User: Which surface of the DUF4890 domain-containing protein from Bacteroidales does this nanobody cover?

Target, possibly one domain of the protein: MTVLCSLPMSAQKRGQRLSPEEMVNKKVEQLDKVLTLTDSQEKSVRSLYTDFYSKAIKREERKAKLDELNKSIEALLTDEQKKAFTEWNSKKAERASKRKQ

Starting nanobody: DVQLVESGGGLVQPGGSLRLSCAASGRISSSNLMGWFRQAPGKEREFVVAILVDRIFDDAVSLEGRFTISRDNAKNTVYLQINSLRPEDTAVYYCASRQGFGFDPARIEEQMDYWGQGTLVTVSS

Modelled complex:
Amino acid sequence: MTVLCSLPMSAQKRGQRLSPEEMVNKKVEQLDKVLTLTDSQEKSVRSLYTDFYSKAIKREERKAKLDELNKSIEALLTDEQKKAFTEWNSKKAERASKRKQ
Amino acid sequence: DVQLVESGGGLVQPGGSLRLSCAASGRISSSNLMGWFRQAPGKEREFVVAILVDRIFDDAVSLEGRFTISRDNAKNTVYLQINSLRPEDTAVYYCASRQGFGFDPARIEEQMDYWGQGTLVTVSS
Repeated sequence: MTVLCSLPMSAQKRGQRLSPEEMVNKKVEQLDKVLTLTDSQEKSVRSLYTDFYSKAIKREERKAKLDELNKSIEALLTDEQKKAFTEWNSKKAERASKRKQ
Repeated sequence: DVQLVESGGGLVQPGGSLRLSCAASGRISSSNLMGWFRQAPGKEREFVVAILVDRIFDDAVSLEGRFTISRDNAKNTVYLQINSLRPEDTAVYYCASRQGFGFDPARIEEQMDYWGQGTLVTVSS
């Protein structure tokens, strides 16, 4: 028994990658901070991330699948939110490029 | 592999209502875009409505709000409720789905990967 009783506890994340559910929560929270999602949008975005992280994705397919996911998210957004989303993703790409340099 | 099976078509009176069903089998979920199209005799197939999770894509102005899509995730089924039926609504109605994520809302039809066989709706003259 034992360890299973503590499954929702963050202490189980020592030296391990986030669970799919934890990753979904993190992504939805990050997006909401940037975009100020409505309740309906948050539910839909959560469903998209949940489906995405529930699948085993090959390493070589990950970028393409993430690009597809981002397009699905964009389809849920207002024009104003799309602008913020694009800017936020551009800043993430810029930081990733500088880190590789 | 995805199979889409429409049902619920038939002969109806003007002013009546009809609900079409599209049962999806295979690897499809609410995260996949699903939609309804129709093709009237002698006309090109046209987009009616689509749904991604809870987000609906339609032209409510041109369709006058008479077409409503809904989804039952437990049954993996989408529905098309058609109200205030008119003779010009006579068409074969198709269900379609996109297997992957991501799509351009301006070109929904070209991005559908699977199509049902269609169900005929005839509004009596």

Model: The site is mostly helical and draws on two stretches of the target, Ser44 to Lys55 and Glu68 to Leu76, which mix leucines and a phenylalanine with serines and charged residues. The starting nanobody, our first working design, has no reliable pose. All structures and outcomes here come from computation, not from measurement. Numbering runs sequentially along each chain and follows no antibody scheme.

User: What does V53Y in the nanobody's CDR2 do?

Model: Predicted binding is weaker. Neither valine nor the larger, aromatic tyrosine gives a dependable pose, so contacts cannot explain the difference. Val53 stays.

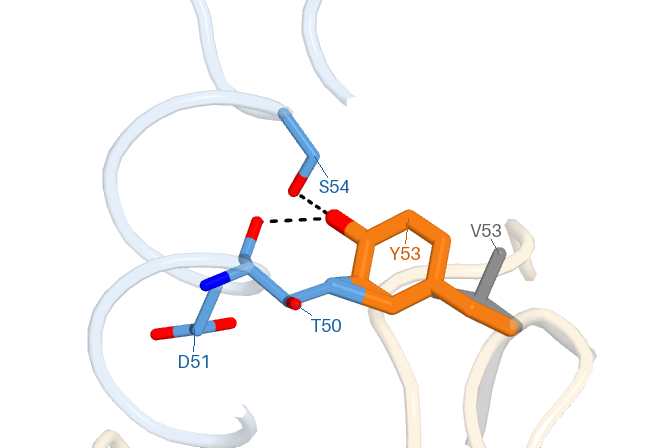
V53Y near target Thr50, Asp51 and Ser54, with the old binder overlaid on the new pose (old side chain gray, new orange, target residues blue). The close-ups each come from a single predicted structure, whose polar contacts are dashed; the text goes by what most predictions agree on, which may be fewer bonds.

User: And F101D, in CDR3?

Model: It is expected to hurt. A hydrophobic ring gives way to a small negative side chain, but with both poses uncertain, no particular contact can be blamed.

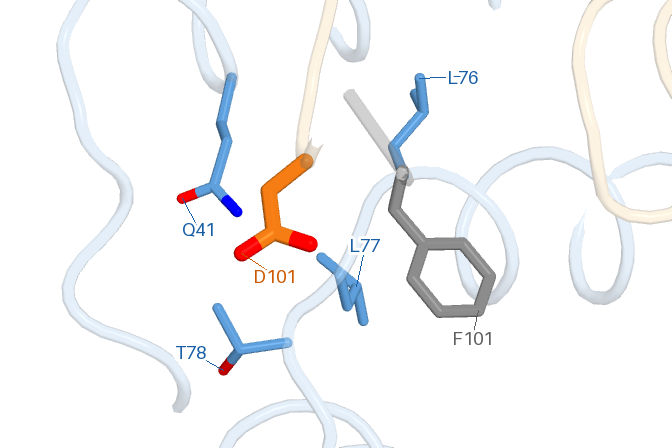
F101D near target Gln41, Leu76, Leu77 and Thr78, with the old binder overlaid on the new pose.

User: What about G102T next door?

Model: That is a predicted loss. Threonine restricts the backbone more than glycine does, though neither version docks clearly enough to show whether that is the cause.

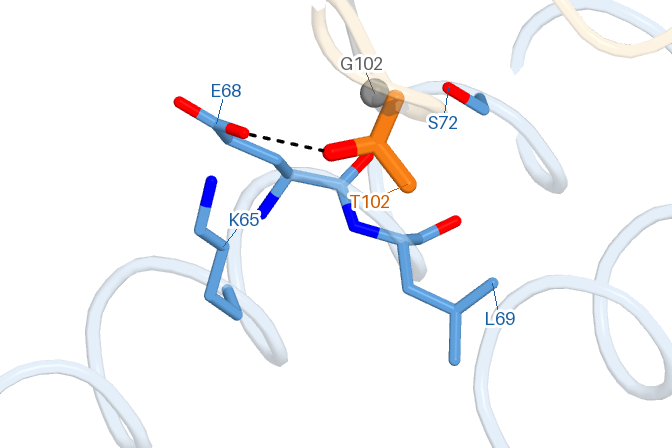
G102T near target Lys65, Glu68, Leu69 and Ser72, with the old binder overlaid on the new pose.

User: How does D58N in CDR2 fare?

Model: The modelled interface improves, and this mutant becomes the working design. It has a credible pose, with all three CDRs reaching the target. Asn58 itself makes no lasting contact, so removing the negative charge presumably acts indirectly, perhaps through the shape of the loop.

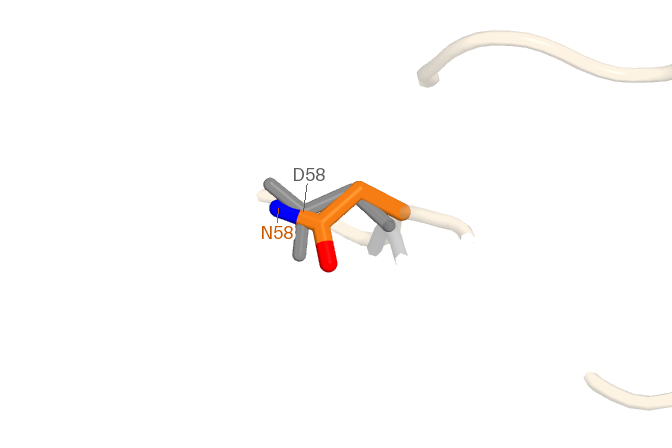
D58N, with no target residue close enough to draw.

User: With Asn58 in place, what does V53P do?

Model: Predicted binding is much weaker. The nanobody's Val53 rests against target Ser44, Ser47 and Leu48, whereas the proline mutant has no reliable pose. Proline is also nonpolar, but it constrains the backbone and lacks valine's branched shape, either of which could spoil the fit.

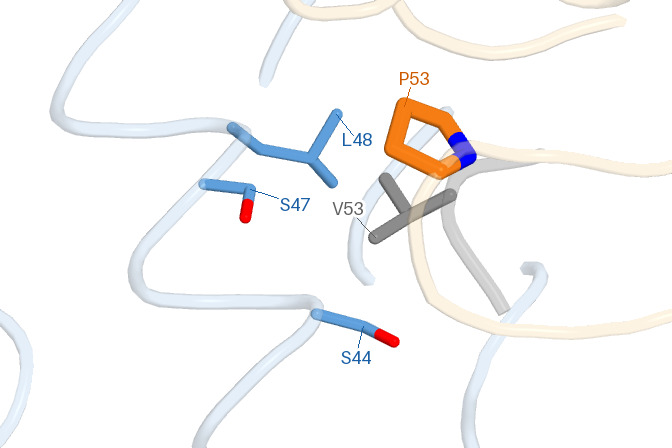
V53P overlaid on the earlier design's pose, with target Ser44, Ser47 and Leu48.

User: What about F57A, also in CDR2?

Model: The modelled interface deteriorates sharply. Phe57 lies against target Ala75, and with alanine the pose becomes uncertain. A large ring can cover that small nonpolar side chain, while a methyl group probably falls short.

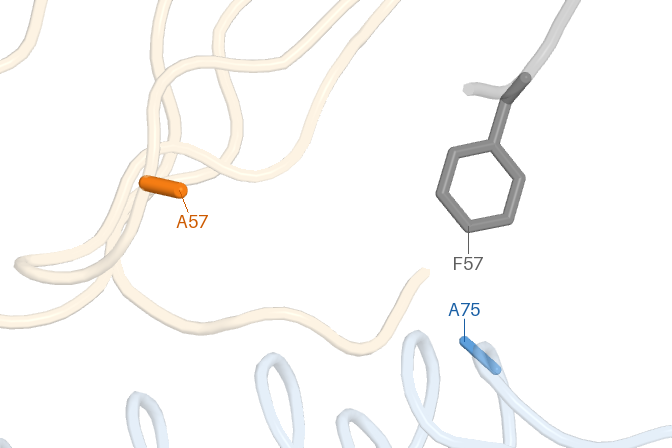
F57A overlaid on the earlier design's pose, with target Ala75.

User: And F101H?

Model: It brings a large predicted loss. In the working design, Phe101 nestles among target Leu48, Asp51, Phe52, Glu68, Leu69 and Ser72, bridging both stretches of the site. Histidine gives no dependable pose, perhaps because its smaller, more polar ring suits the leucines and phenylalanine poorly.

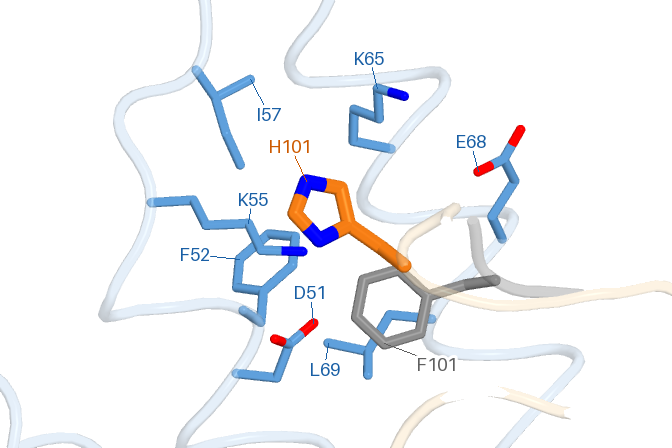
F101H with target Asp51, Phe52, Lys55, Ile57, Lys65, Glu68 and Leu69.

User: What happens with S31Y in CDR1?

Model: This mutation is expected to hurt badly. Ser31 hydrogen-bonds to the backbone of target Ser47 and sits against Asp51, while the tyrosine mutant cannot be placed with confidence. Tyrosine carries its hydroxyl much farther out, and its ring may not fit so close to the helix.

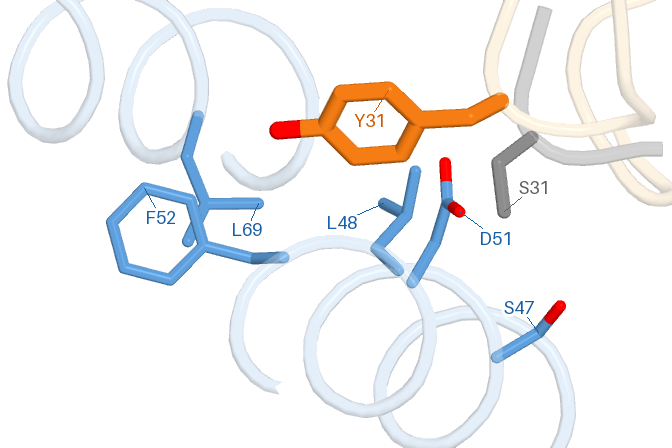
S31Y with target Ser47, Leu48, Asp51, Phe52 and Leu69.

User: How about R55Y in CDR2?

Model: It is predicted to weaken binding greatly. The nanobody's Arg55 leans on target Leu76, and tyrosine leaves the pose unresolved. Arginine's long, flexible chain can lie along a leucine with its charge in water, which a rigid ring may be unable to copy.

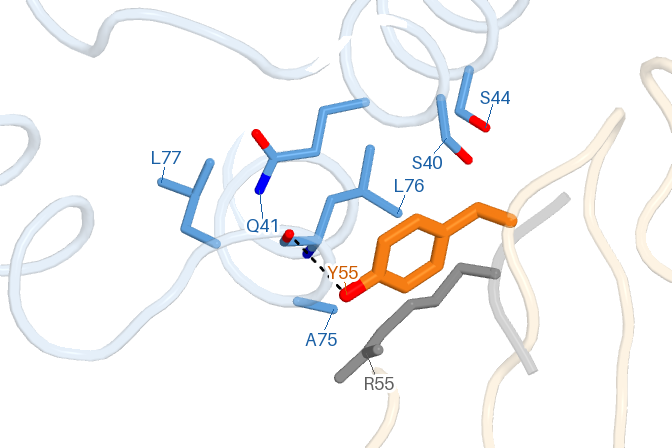
R55Y with target Ser40, Gln41, Ser44, Ala75, Leu76 and Leu77.

User: What does F101S do?

Model: Predicted binding is far weaker. The packing of Phe101 against target Leu48, Phe52 and Leu69 gives way to an uncertain pose. Serine is small and polar, and would likely leave that hydrophobic patch uncovered.

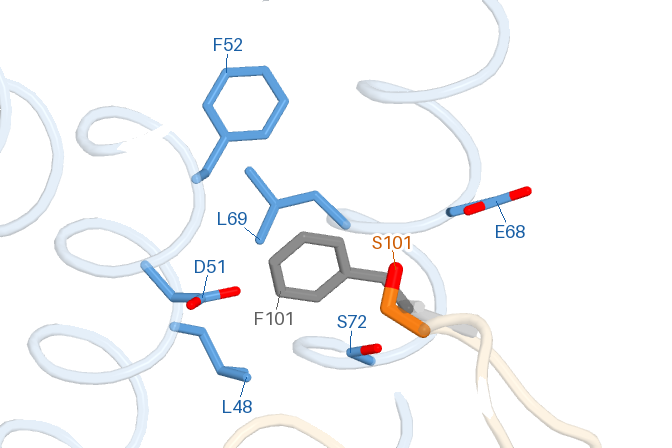
F101S with target Leu48, Asp51, Phe52, Glu68, Leu69 and Ser72.

User: And F101I?

Model: Here too the predicted loss is large, with no trustworthy pose. Isoleucine is hydrophobic, so that property alone appears insufficient. Spanning the space between target Phe52 and Leu69 seems to take the reach and flat face of a ring.

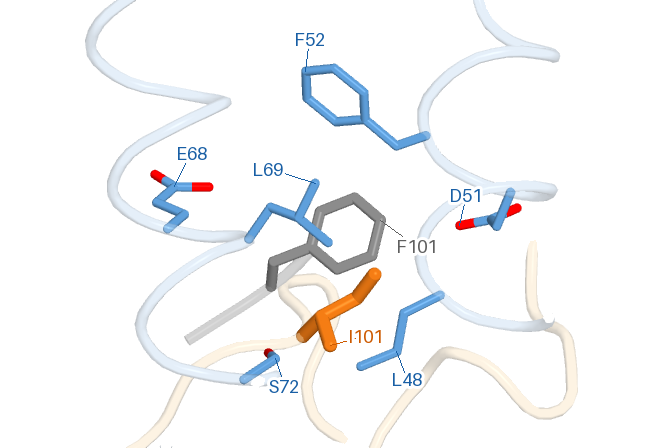
F101I overlaid on the earlier design's pose, with target Leu48, Asp51, Phe52, Glu68, Leu69 and Ser72.

User: Back in CDR2, what about V53E?

Model: The modelled interface deteriorates severely, and the pose is no longer clear. Glutamate would bring a charge to where valine touches target Leu48, with only serines as its other partners. Together with the tyrosine and proline results, this suggests a preference for a compact, branched, nonpolar side chain.

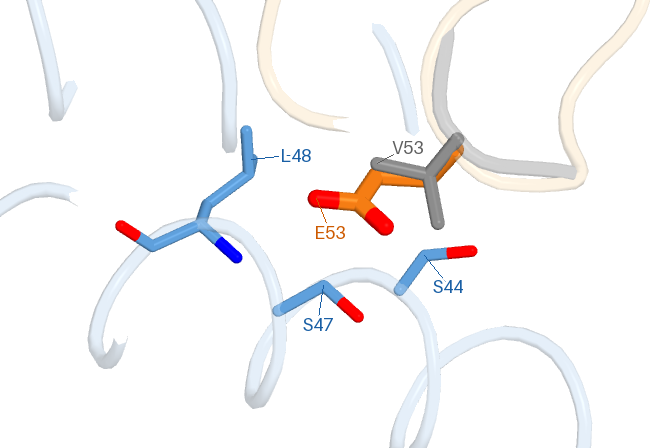
V53E overlaid on the earlier design's pose, with target Ser44, Ser47 and Leu48.

User: How does F101K fare?

Model: It is expected to hurt a great deal. Target Asp51 and Glu68 border Phe101 and might seem natural partners for lysine, yet no reliable pose emerges. Any attraction probably fails to repay the loss of the ring's packing.

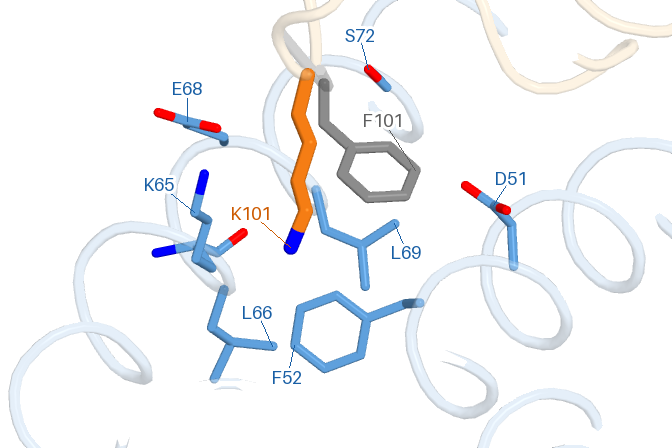
F101K with target Asp51, Phe52, Lys65, Leu66, Glu68, Leu69 and Ser72.

User: What about R98K, at the base of CDR3?

Model: Predicted binding is stronger, so Lys98 joins Asn58 in the working design. Neither arginine nor lysine touches the target consistently, but the nanobody's Leu52 now settles against target Leu76. The smaller positive side chain may let the loops shift, although the contacts do not show how.

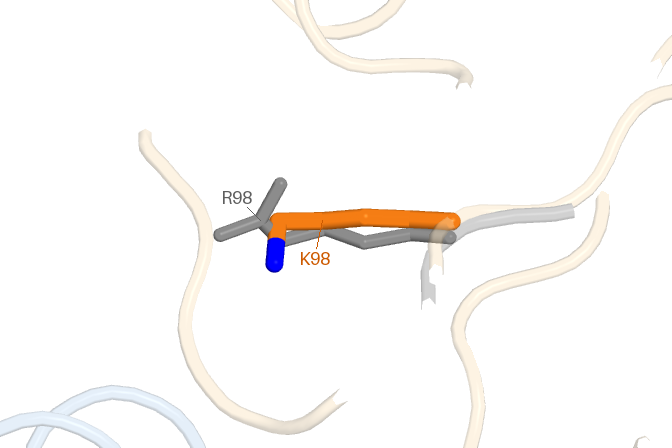
R98K, with no target residue close enough to draw.

User: And G102A?

Model: The result is a large predicted loss. Gly102 uses its backbone to hydrogen-bond with the backbone of target Glu68 and with Ser72, and the alanine mutant has no dependable pose. So close to the helix, even a methyl group may clash or disfavor the loop's bend, which would also fit the earlier threonine result.

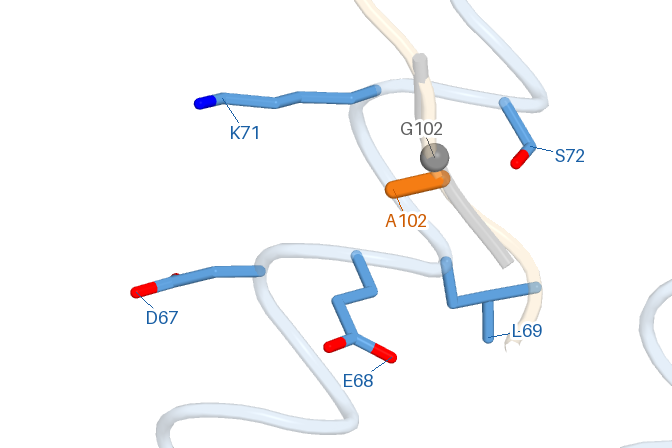
G102A with target Asp67, Glu68, Leu69, Lys71 and Ser72.

User: What does L33A in CDR1 do?

Model: It is predicted to strengthen binding, and the working design takes on Ala33. Neither residue makes a persistent target contact, so the changes lie elsewhere. The nanobody's Ser29 gains a hydrogen bond to target Asp51, and its Asp104 comes to rest against Lys71. Its Phe103 gives up packing against Ala75 but forms a backbone hydrogen bond to Ser72. Removing bulk may allow CDR1 and CDR3 to seat differently.

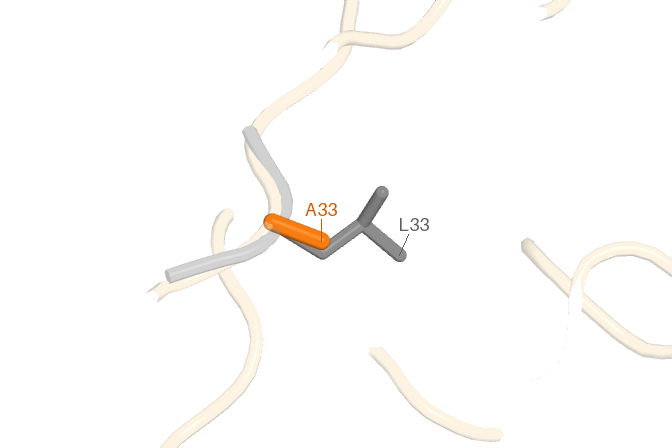
L33A, with no target residue close enough to draw.

User: What happens with F101Y?

Model: Predicted binding is about the same, so Phe101 stays. Tyrosine keeps the packing against target Asp51, Phe52, Glu68 and Leu69, and adds hydrogen bonds to Asp51 and the backbone of Phe52. However, it loses touch with Leu48, and the nanobody's Ser31 loses the hydrogen bond it makes to Asp51 in the working design. These changes seem to cancel, while the shared six-membered ring preserves the fit.

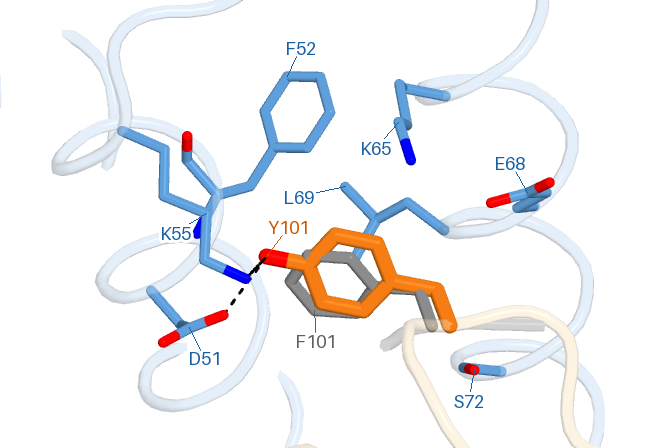
F101Y with target Asp51, Phe52, Lys55, Lys65, Glu68, Leu69 and Ser72.

User: How about E109R, farther along CDR3?

Model: The modelled interface is essentially unchanged, and the mutation is not kept. Neither side chain engages the target steadily, which probably explains why reversing the charge matters so little.

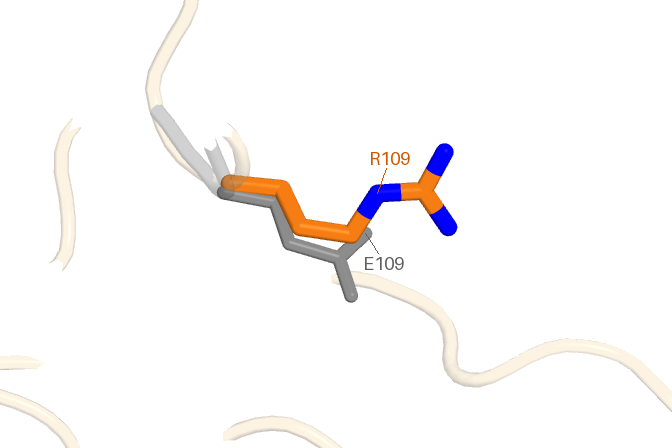
E109R, with no target residue close enough to draw.

User: And S30T in CDR1?

Model: There is no clear predicted gain or loss, so Ser30 remains. Serine only grazes target Ser47, whereas threonine hydrogen-bonds to it. A bond at the edge of an interface may do little more than replace one to water.

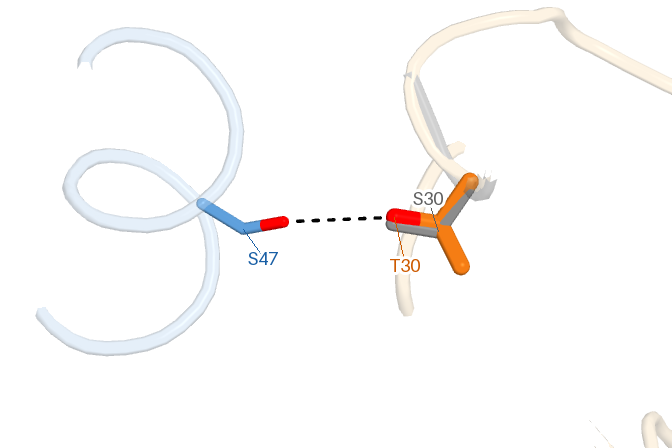
S30T with target Ser47.

User: Which design is best overall?

Model: The one carrying L33A/D58N/R98K. Its predicted binding is far stronger than that of the starting nanobody, and its interface is modelled with confidence.

Final nanobody: DVQLVESGGGLVQPGGSLRLSCAASGRISSSNAMGWFRQAPGKEREFVVAILVDRIFNDAVSLEGRFTISRDNAKNTVYLQINSLRPEDTAVYYCASKQGFGFDPARIEEQMDYWGQGTLVTVSS

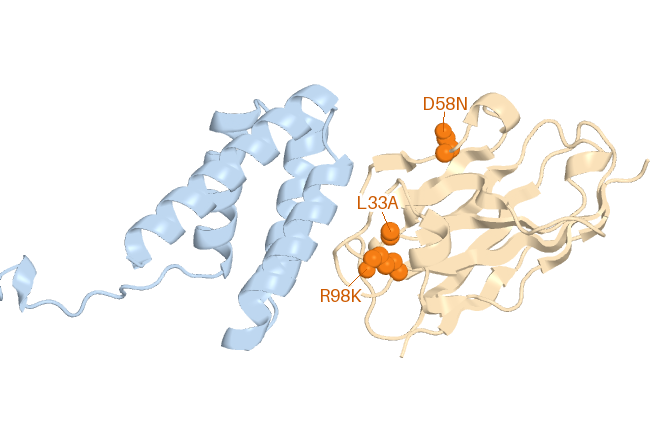
The whole final complex, with the target pale blue, the nanobody pale orange and the side chains that differ from the start as orange spheres.

User: What does this target want from a binder?

Model: The predictions favor a six-membered aromatic ring at nanobody position 101, phenylalanine or tyrosine, against the patch around target Phe52 and Leu69. Beside it they favor glycine at 102, whose backbone bonds to target Glu68 and Ser72. CDR3 continues along that helix, with the Phe103 backbone bonding to Ser72, Asp104 forming a salt bridge with Lys71, and Pro105 resting on Ala75.

CDR2 supplies mostly nonpolar packing: compact Val53 on target Ser44 and Leu48, Leu52 on Ser72 and Leu76, the long chain of Arg55 on Leu76, and the ring of Phe57 on Ala75. CDR1 offers the small hydroxyl side chains of Ser29 and Ser31 to target Asp51. Behind these contacts, the predictions favor Ala33, Asn58 and Lys98, which appear to help indirectly.

They argue against small, charged or aliphatic residues or histidine at 101, any side chain at 102, tyrosine, proline or glutamate at 53, tyrosine at 31 or 55, and trimming Phe57 to alanine. Extra hydrogen bonds alone bring no predicted gain here, so preserving the close packing comes first.